The target was a bacterial transcriptional regulator of the Rrf2 family: MKLITRNTDYAMRALCYIARQTKESVSAAEMVAALKIPRPFLRKILQILSGEGLLKSTKGQGGGFSLSSPKEKIFLTDLIRIFQSTIQLNECIFKKKICPNRSTCALKKEIDGIEQEVLGRLGRINIASLLKNGKAVSTRDKK

The starting binder was an antibody Fv: VH: DVQLQESGPSLVKPSQTLSLTCSVTGDSITNIWWSWIRKFPGNRLEYMGYVDAKGRTGYNPSLKSRISITRDTSKNQYYLDLNSVTTEDTATYYCANDYLDYWGQGTLVTVSA VL: DIVLTQSPATLSVTPGNSVSLSCRASQSVDDLLHWYQQKSHESPRLLIKYANELQSGIPSRFSGSGSGTDFTLSINSVETEDFGMYFCQQSNGRTSTFGGGTKLEIK

This is the structural model for those sequences.
């Protein structure tokens, strides 16, 4: 079962890193060093995020990236849509042998309920909420 | 050094479409997200909607199918259309970046017969 | 919809005194609460973002506090240029809502 793929994870980490910085823009080289994401992978992710209108790039060689919108308007489900085709809960859990021919399958009802709860929780996660869970993040700003 | 300026009619008749233009200078409208906000005579502010860097939109549910936000990147302008207006749509209309830290001057639009 | 209730509706103050303006949200908005000033015939001006971050170019006599549902804008030693309307705005969601405003006026 894959809720979040590697590309989605890397995109989220890059966006959180950019949102955390106080400077106007963040270079790809800085993010490679800080996040330890392979440079070709990160470059591709940043290009996709820019093409989707989530990042603005600064002109010139060695330029940087900044958010195109407030951090609370960038949702995890947006990244899942961009980097994944679908959330794969049902493909991993739902098997035809469980209740393939019954419309009232009790197990299917329970699984559908769990899926709705997961989708609901995911739909409330944005860059701001991830940074805000940060009493742990705040303690990292202290030596 | 980003500047926004609203333009359009100051008077619109009921049942017609209110159409406004926001002209942006100092930055490309394709770089960030842009929004429309209005202020009613009773000093109540309402966020109307946004257009993102790719031209996608999001609207306040209270405006539902009446609102449309579009843009012309060659003119560096974005637009508000509000359909089927009533006297309750009389307000000062502002364009702004979606960070809401740069605003236009605002334009008063009166809806009356 | 998240409703923001500002109080008081009008606040009279003598210049030099300090004041606090209240904004209460109908449900938690975490720190996604922002404060604006609007003087007559002017556009809104962002003062405080994310509950307590002073916007660049805003005097340090302005400060914000709170989280969740209860938020306060404080003005230390009010100056004559501070009179006008003050609005809170929440951004916890796809679109924003604004409070009804507090009018700060000379006593």

Numbering runs sequentially along each chain. The site joined the target's helical Ser50–Glu52 and nearby Gly53, Leu54 and Lys56 to the Ser68–Pro70 loop and a highly charged patch containing Lys71, Glu72, Lys73, Asp78, Arg81 and Lys132. All structures and effects on binding described here came from computation, with nothing measured. Each design was compared with its parent, the best design up to that point.

The first design carried heavy-chain D27Q, W33E, K54Q and Y99L. Asp27 had grazed target Lys56, and Lys54 had rested on target Gly51 and Glu52. Trp33 and Tyr99 had both packed against and hydrogen-bonded to the target's Ser68 loop. Computed binding fell sharply. No reliable pose emerged, perhaps because two aromatic surfaces disappeared at once.

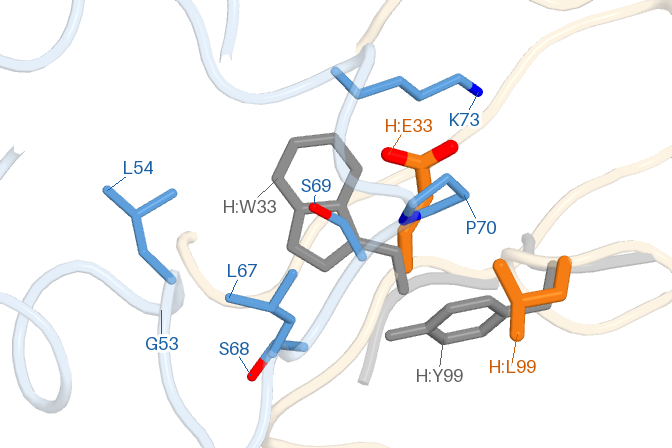
Heavy-chain W33E and Y99L overlaid on the parent's pose near target Gly53 and Leu67–Pro70, with old side chains gray, new ones orange and target residues blue. Each close-up shows one of several predicted models, with close polar atoms joined by dashes; the description keeps to bonds found in a majority of the models.

Heavy-chain N31R, I32E and Y99S came with light-chain S96A. Asn31 had touched target Lys56 and, like Ile32 and Tyr99, target Ser68, while Ser96 had no stable contact. The design scored far below the parent. Its placement was uncertain, though arginine beside target Lys56 could have been repulsive.

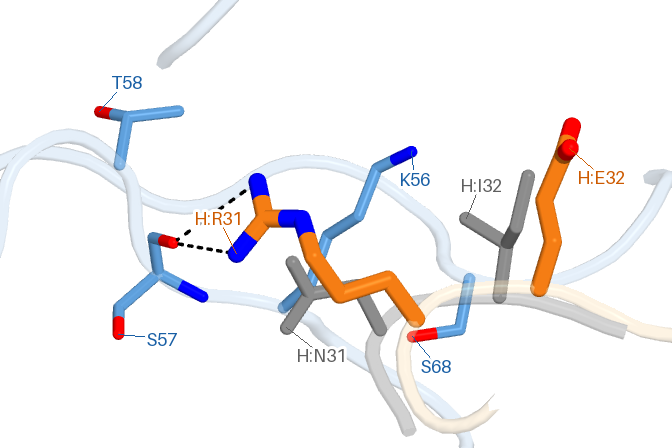
Heavy-chain N31R and I32E near target Lys56 and Ser68.

Heavy-chain N31E and Y99I replaced the asparagine against target Lys56 and the tyrosine along target Ser68–Pro70. The pair underperformed badly in silico. Without a dependable pose, neither mutation could be singled out.

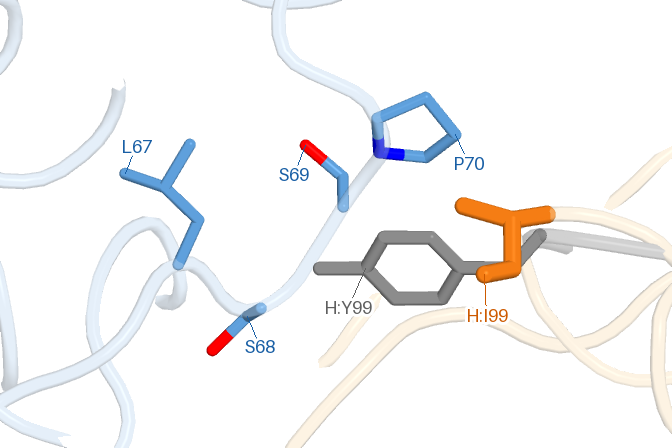
Heavy-chain Y99I overlaid on the parent's pose beside target Leu67–Pro70.

Heavy-chain Y99A, again at the Ser68 loop, was combined with light-chain H34N, Y50N and G93Q. Tyr50 had packed on target Lys71 and Glu72 and hydrogen-bonded to the latter, while His34 and Gly93 had brushed target Glu72 and Lys73, respectively. Computed binding dropped steeply. The pose was unresolved, possibly because both chains lost contacts together.

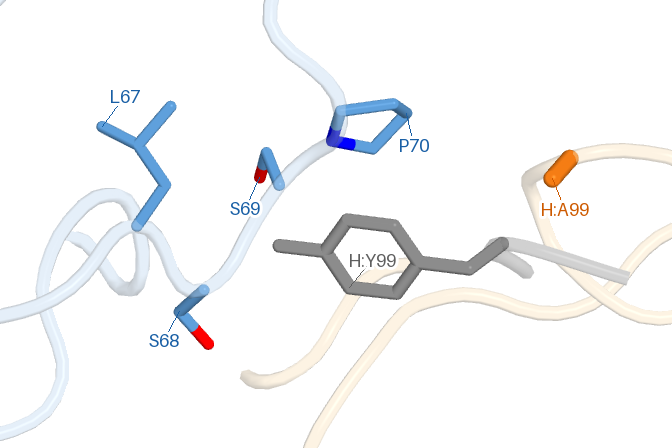
Heavy-chain Y99A beside target Leu67–Pro70.

Heavy-chain Y99R and light-chain Y50F altered the tyrosines that hydrogen-bonded to the target's loop backbone and Glu72, respectively. This design scored well below the parent and had no trustworthy pose. Phenylalanine keeps the ring but lacks the hydroxyl, a loss that may have mattered, although the arginine could equally have been responsible.

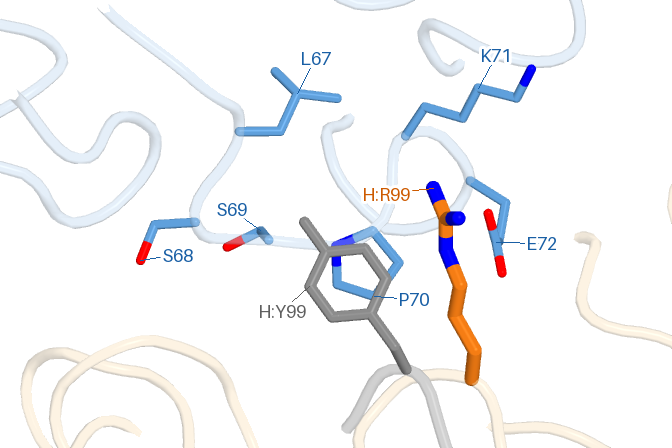
Heavy-chain Y99R near target Leu67–Glu72.

Heavy-chain I32N and Y99S put small polar groups in place of two side chains that had packed on target Ser68. Computed binding went down heavily. The model could not place the antibody with confidence, leaving the cause open.

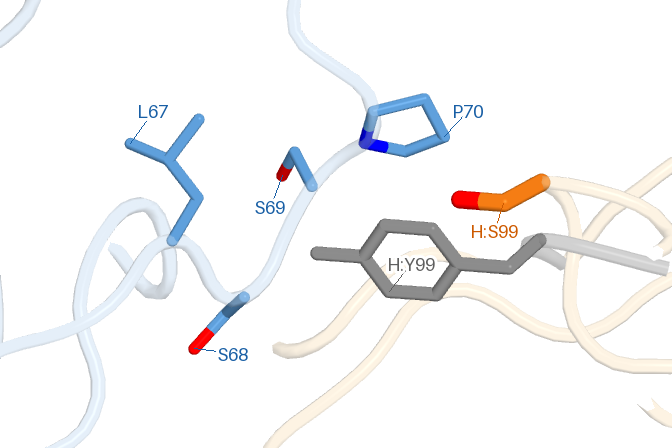
Heavy-chain Y99S beside target Leu67–Pro70.

Heavy-chain D52Q and R56G changed CDR-H2, where Asp52 had no lasting contact and Arg56 had formed a salt bridge and a hydrogen bond with target Glu52. The design outperformed the parent in silico, and both mutations were carried forward. Neither new residue held a contact, so the contacts did not explain the gain, but the salt bridge was evidently dispensable.

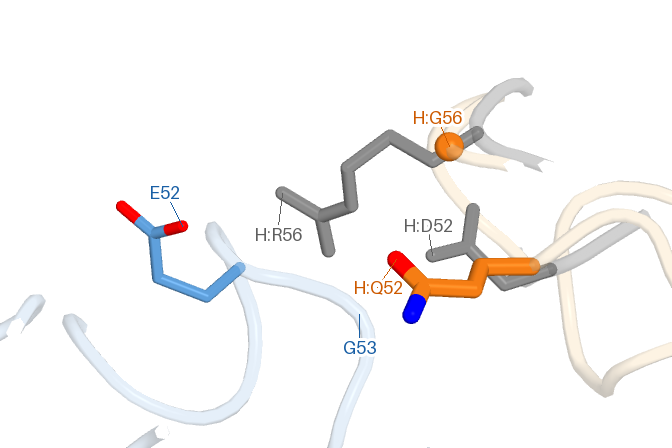
Heavy-chain R56G and D52Q near target Glu52 and Gly53.

Next came heavy-chain W33Y and K54N with light-chain L32V and Y50R. Trp33 had spanned target Gly53, Ser68 and Lys73, Lys54 had lain along target Gly51–Gly53, and both light-chain residues had packed on target Glu72. The result scored far below the parent, with no credible pose. Smaller side chains may have loosened the fit, and arginine may have been unwelcome near target Lys71.

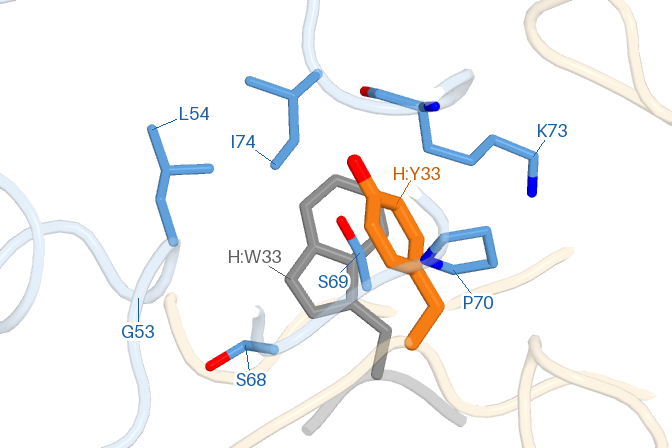
Heavy-chain W33Y overlaid on the parent's pose among target Gly53, Leu54, Ser68 and Lys73.

Heavy-chain Y50W accompanied light-chain D31I, Y50E and G93A. Heavy-chain Tyr50 and light-chain Gly93 had skimmed target Lys73, Asp31 had no regular partner, and light-chain Tyr50 had held target Glu72. Computed binding fell a long way. No firm pose was found, but glutamate next to target Glu72 would plausibly be repelled.

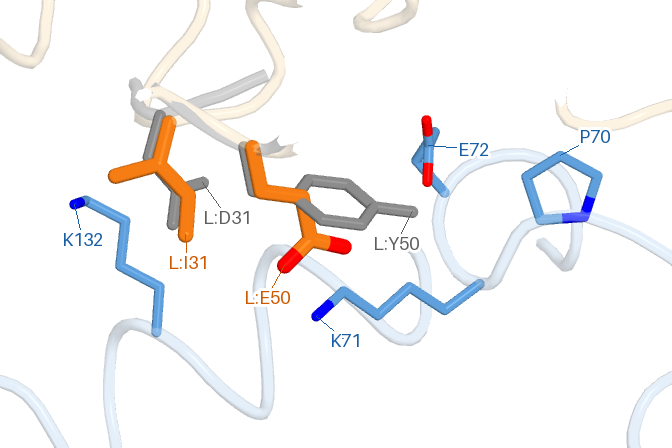
Light-chain Y50E and D31I overlaid on the parent's pose near target Lys71, Glu72 and Lys132.

Heavy-chain Y50L and Y99N, with light-chain Y50D and G93K, replaced the tyrosines at target Lys73, Ser68–Pro70 and Glu72, and the glycine beside target Lys73. The design underperformed severely in silico. Its pose was undetermined, though both new charges risked meeting like charges on the target.

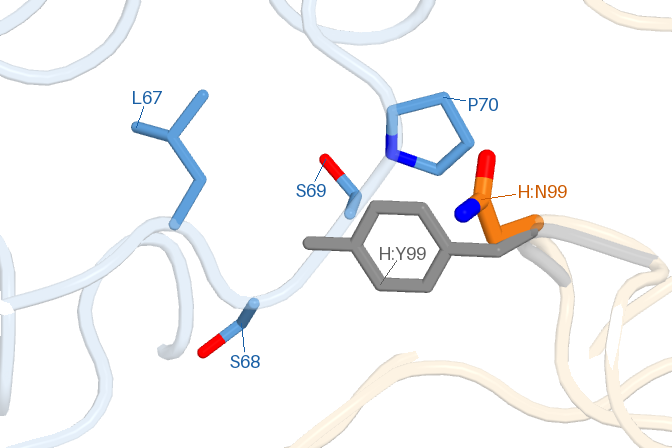
Heavy-chain Y99N overlaid on the parent's pose beside target Leu67–Pro70.

Heavy-chain W33T shrank the tryptophan packed on target Ser68, Ser69 and Lys73, while light-chain G93W enlarged the glycine bordering target Glu72, Lys73 and Phe75. Computed binding went down. Thr33 kept the backbone hydrogen bond to target Ser68 and added a bond to Ser69, but lost the packing, and Trp93 made only glancing contacts. The added ring probably failed to repay the lost one.

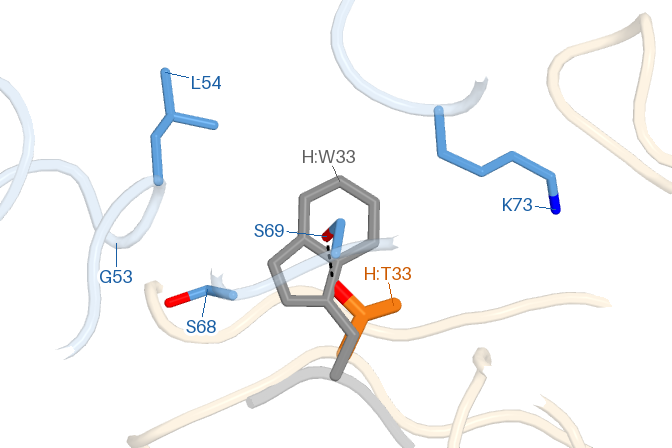
Heavy-chain W33T among target Gly53, Ser68, Ser69 and Lys73.

Heavy-chain N31E was paired with light-chain H34N. Asn31 had contacted target Lys56 and Ser68, and His34 had just reached target Glu72. The design scored below the parent. Glu31 kept the same contacts without gaining a salt bridge, and Asn34 lost touch with the target, changes too small to explain the decline clearly.

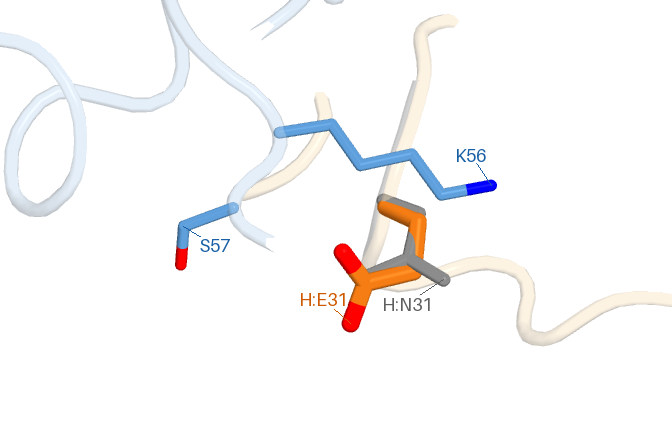
Heavy-chain N31E near target Lys56 and Ser57.

Heavy-chain I32R and Y50W, at target Ser68 and Lys73, joined light-chain S91G and R94K. Ser91 had hydrogen-bonded to target Glu72, while Arg94 had bonded to target Lys73, packed on Phe75 and paired with Asp78. Computed binding plunged, and no convincing pose remained. Glycine has no hydroxyl and lysine lacks arginine's flat, multiply bonding tip, so the light chain's hold may have weakened.

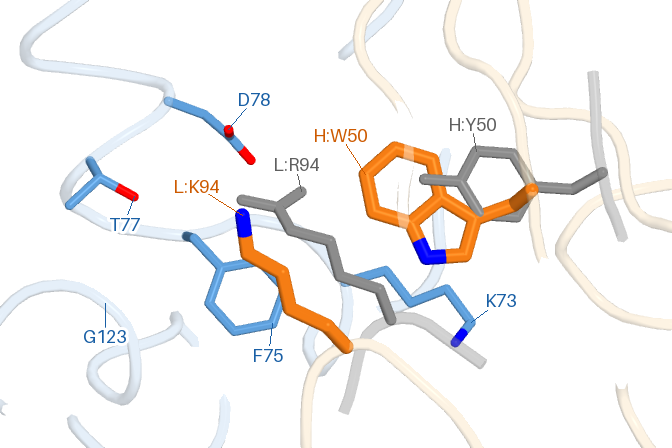
Light-chain R94K and heavy-chain Y50W near target Lys73, Phe75 and Asp78.

Heavy-chain I32Y and G56Q replaced an isoleucine resting on target Ser68 and a glycine with no persistent contact. The design scored above the parent and took its place. Tyr32 hydrogen-bonded to target Lys56, and Gln56 packed on target Arg81. Heavy-chain Trp33 shifted toward target Glu52–Leu54, giving up its backbone bond to Ser68, and heavy-chain Asn31 left target Lys56. Neutral polar groups able to reach these basic residues probably helped, though neither mutation was tested alone.

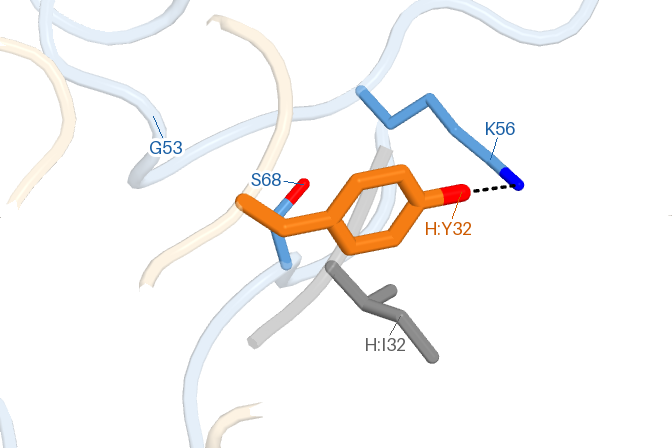
Heavy-chain I32Y near target Gly53, Lys56 and Ser68.

Heavy-chain D27E, N31A and Y99W came with light-chain Y50E. The old residues had contacted target Lys56 (faintly), Ser68, Leu67–Pro70 and Glu72, respectively. The design greatly underperformed in silico. Glu27 and Glu50 formed salt bridges with target Lys56 and Lys71, and Trp99 covered the loop, but Glu50 also sat close to target Glu72. That repulsion, with the loss of the light-chain tyrosine's packing and hydrogen bond, may have outweighed the gains.

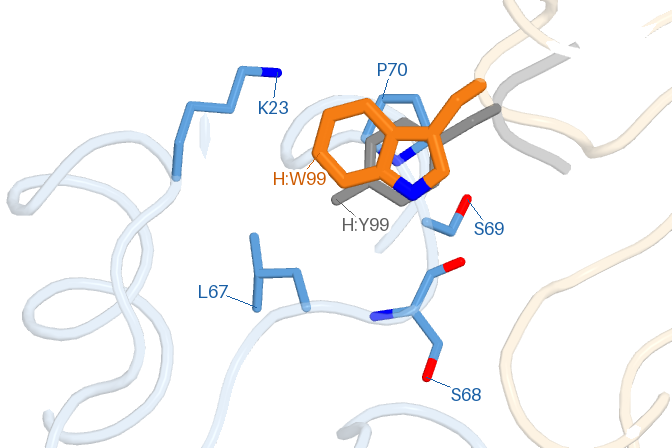
Heavy-chain Y99W beside target Leu67–Pro70.

Heavy-chain I29V, G58Y and Y99G were combined with light-chain N92Q. Only Tyr99 had held steady contacts, along target Leu67–Pro70. Computed binding went up, and all four mutations were kept. Gly99 merely grazed target Pro70, Tyr58 lightly met target Asp78 and Arg81, and Val29 and Gln92 made no stable contact. Elsewhere in the heavy chain, Tyr50 packed on target Lys73, Lys54 formed a salt bridge with target Glu52, and Asp98 moved onto target Ser69. Glycine may have allowed a resettling that other replacements did not, but the accompanying mutations and a different parent could also account for it.

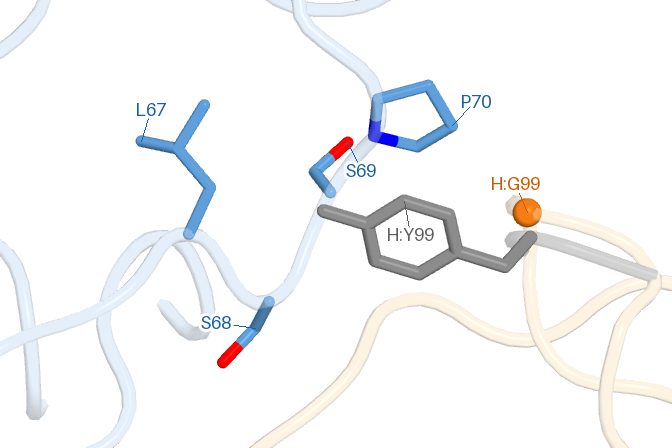
Heavy-chain Y99G beside target Leu67–Pro70.

That design was the best overall, scoring far above the start with a confidently predicted interface. It carried heavy-chain I29V, I32Y, D52Q, R56Q, G58Y and Y99G, and light-chain N92Q: VH: DVQLQESGPSLVKPSQTLSLTCSVTGDSVTNYWWSWIRKFPGNRLEYMGYVQAKGQTYYNPSLKSRISITRDTSKNQYYLDLNSVTTEDTATYYCANDGLDYWGQGTLVTVSA VL: DIVLTQSPATLSVTPGNSVSLSCRASQSVDDLLHWYQQKSHESPRLLIKYANELQSGIPSRFSGSGSGTDFTLSINSVETEDFGMYFCQQSQGRTSTFGGGTKLEIK

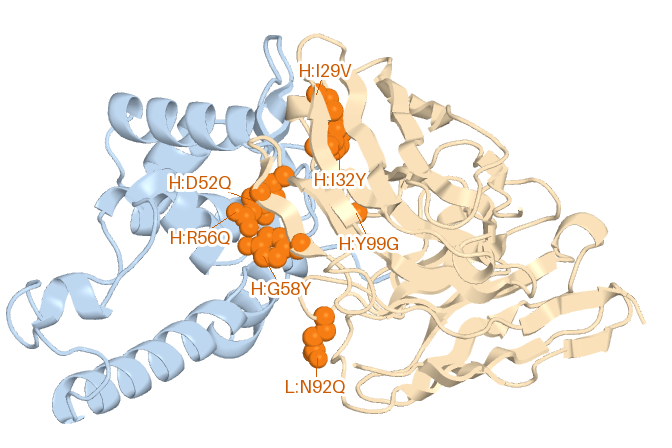
The whole final complex, with the target pale blue, the binder pale orange and side chains that differ from the start as orange spheres.

The predictions favored a light chain that surrounded target Glu72 with neutral side chains: Leu32 for packing, and Tyr50 and Ser91 for hydrogen bonds. Light-chain Arg94 linked target Lys73, Phe75, Thr77 and Asp78, while light-chain Asp30 paired with target Lys132.

In the heavy chain, they favored aromatics at positions 32, 33 and 50, against target Ser68, Leu54 and Lys73, respectively. Glutamines at 52 and 56 suited the oppositely charged target pair Asp78 and Arg81. Heavy-chain Asp27 and Lys54 complemented target Lys56 and Glu52, and heavy-chain Asp98 hydrogen-bonded to target Ser69.

The predictions argued against replacing heavy-chain Trp33 or light-chain Tyr50, and particularly against an acid beside target Glu72. At heavy-chain position 99, only tyrosine and glycine appeared in favored designs. Because every design changed several residues, these preferences remain inferences about combinations.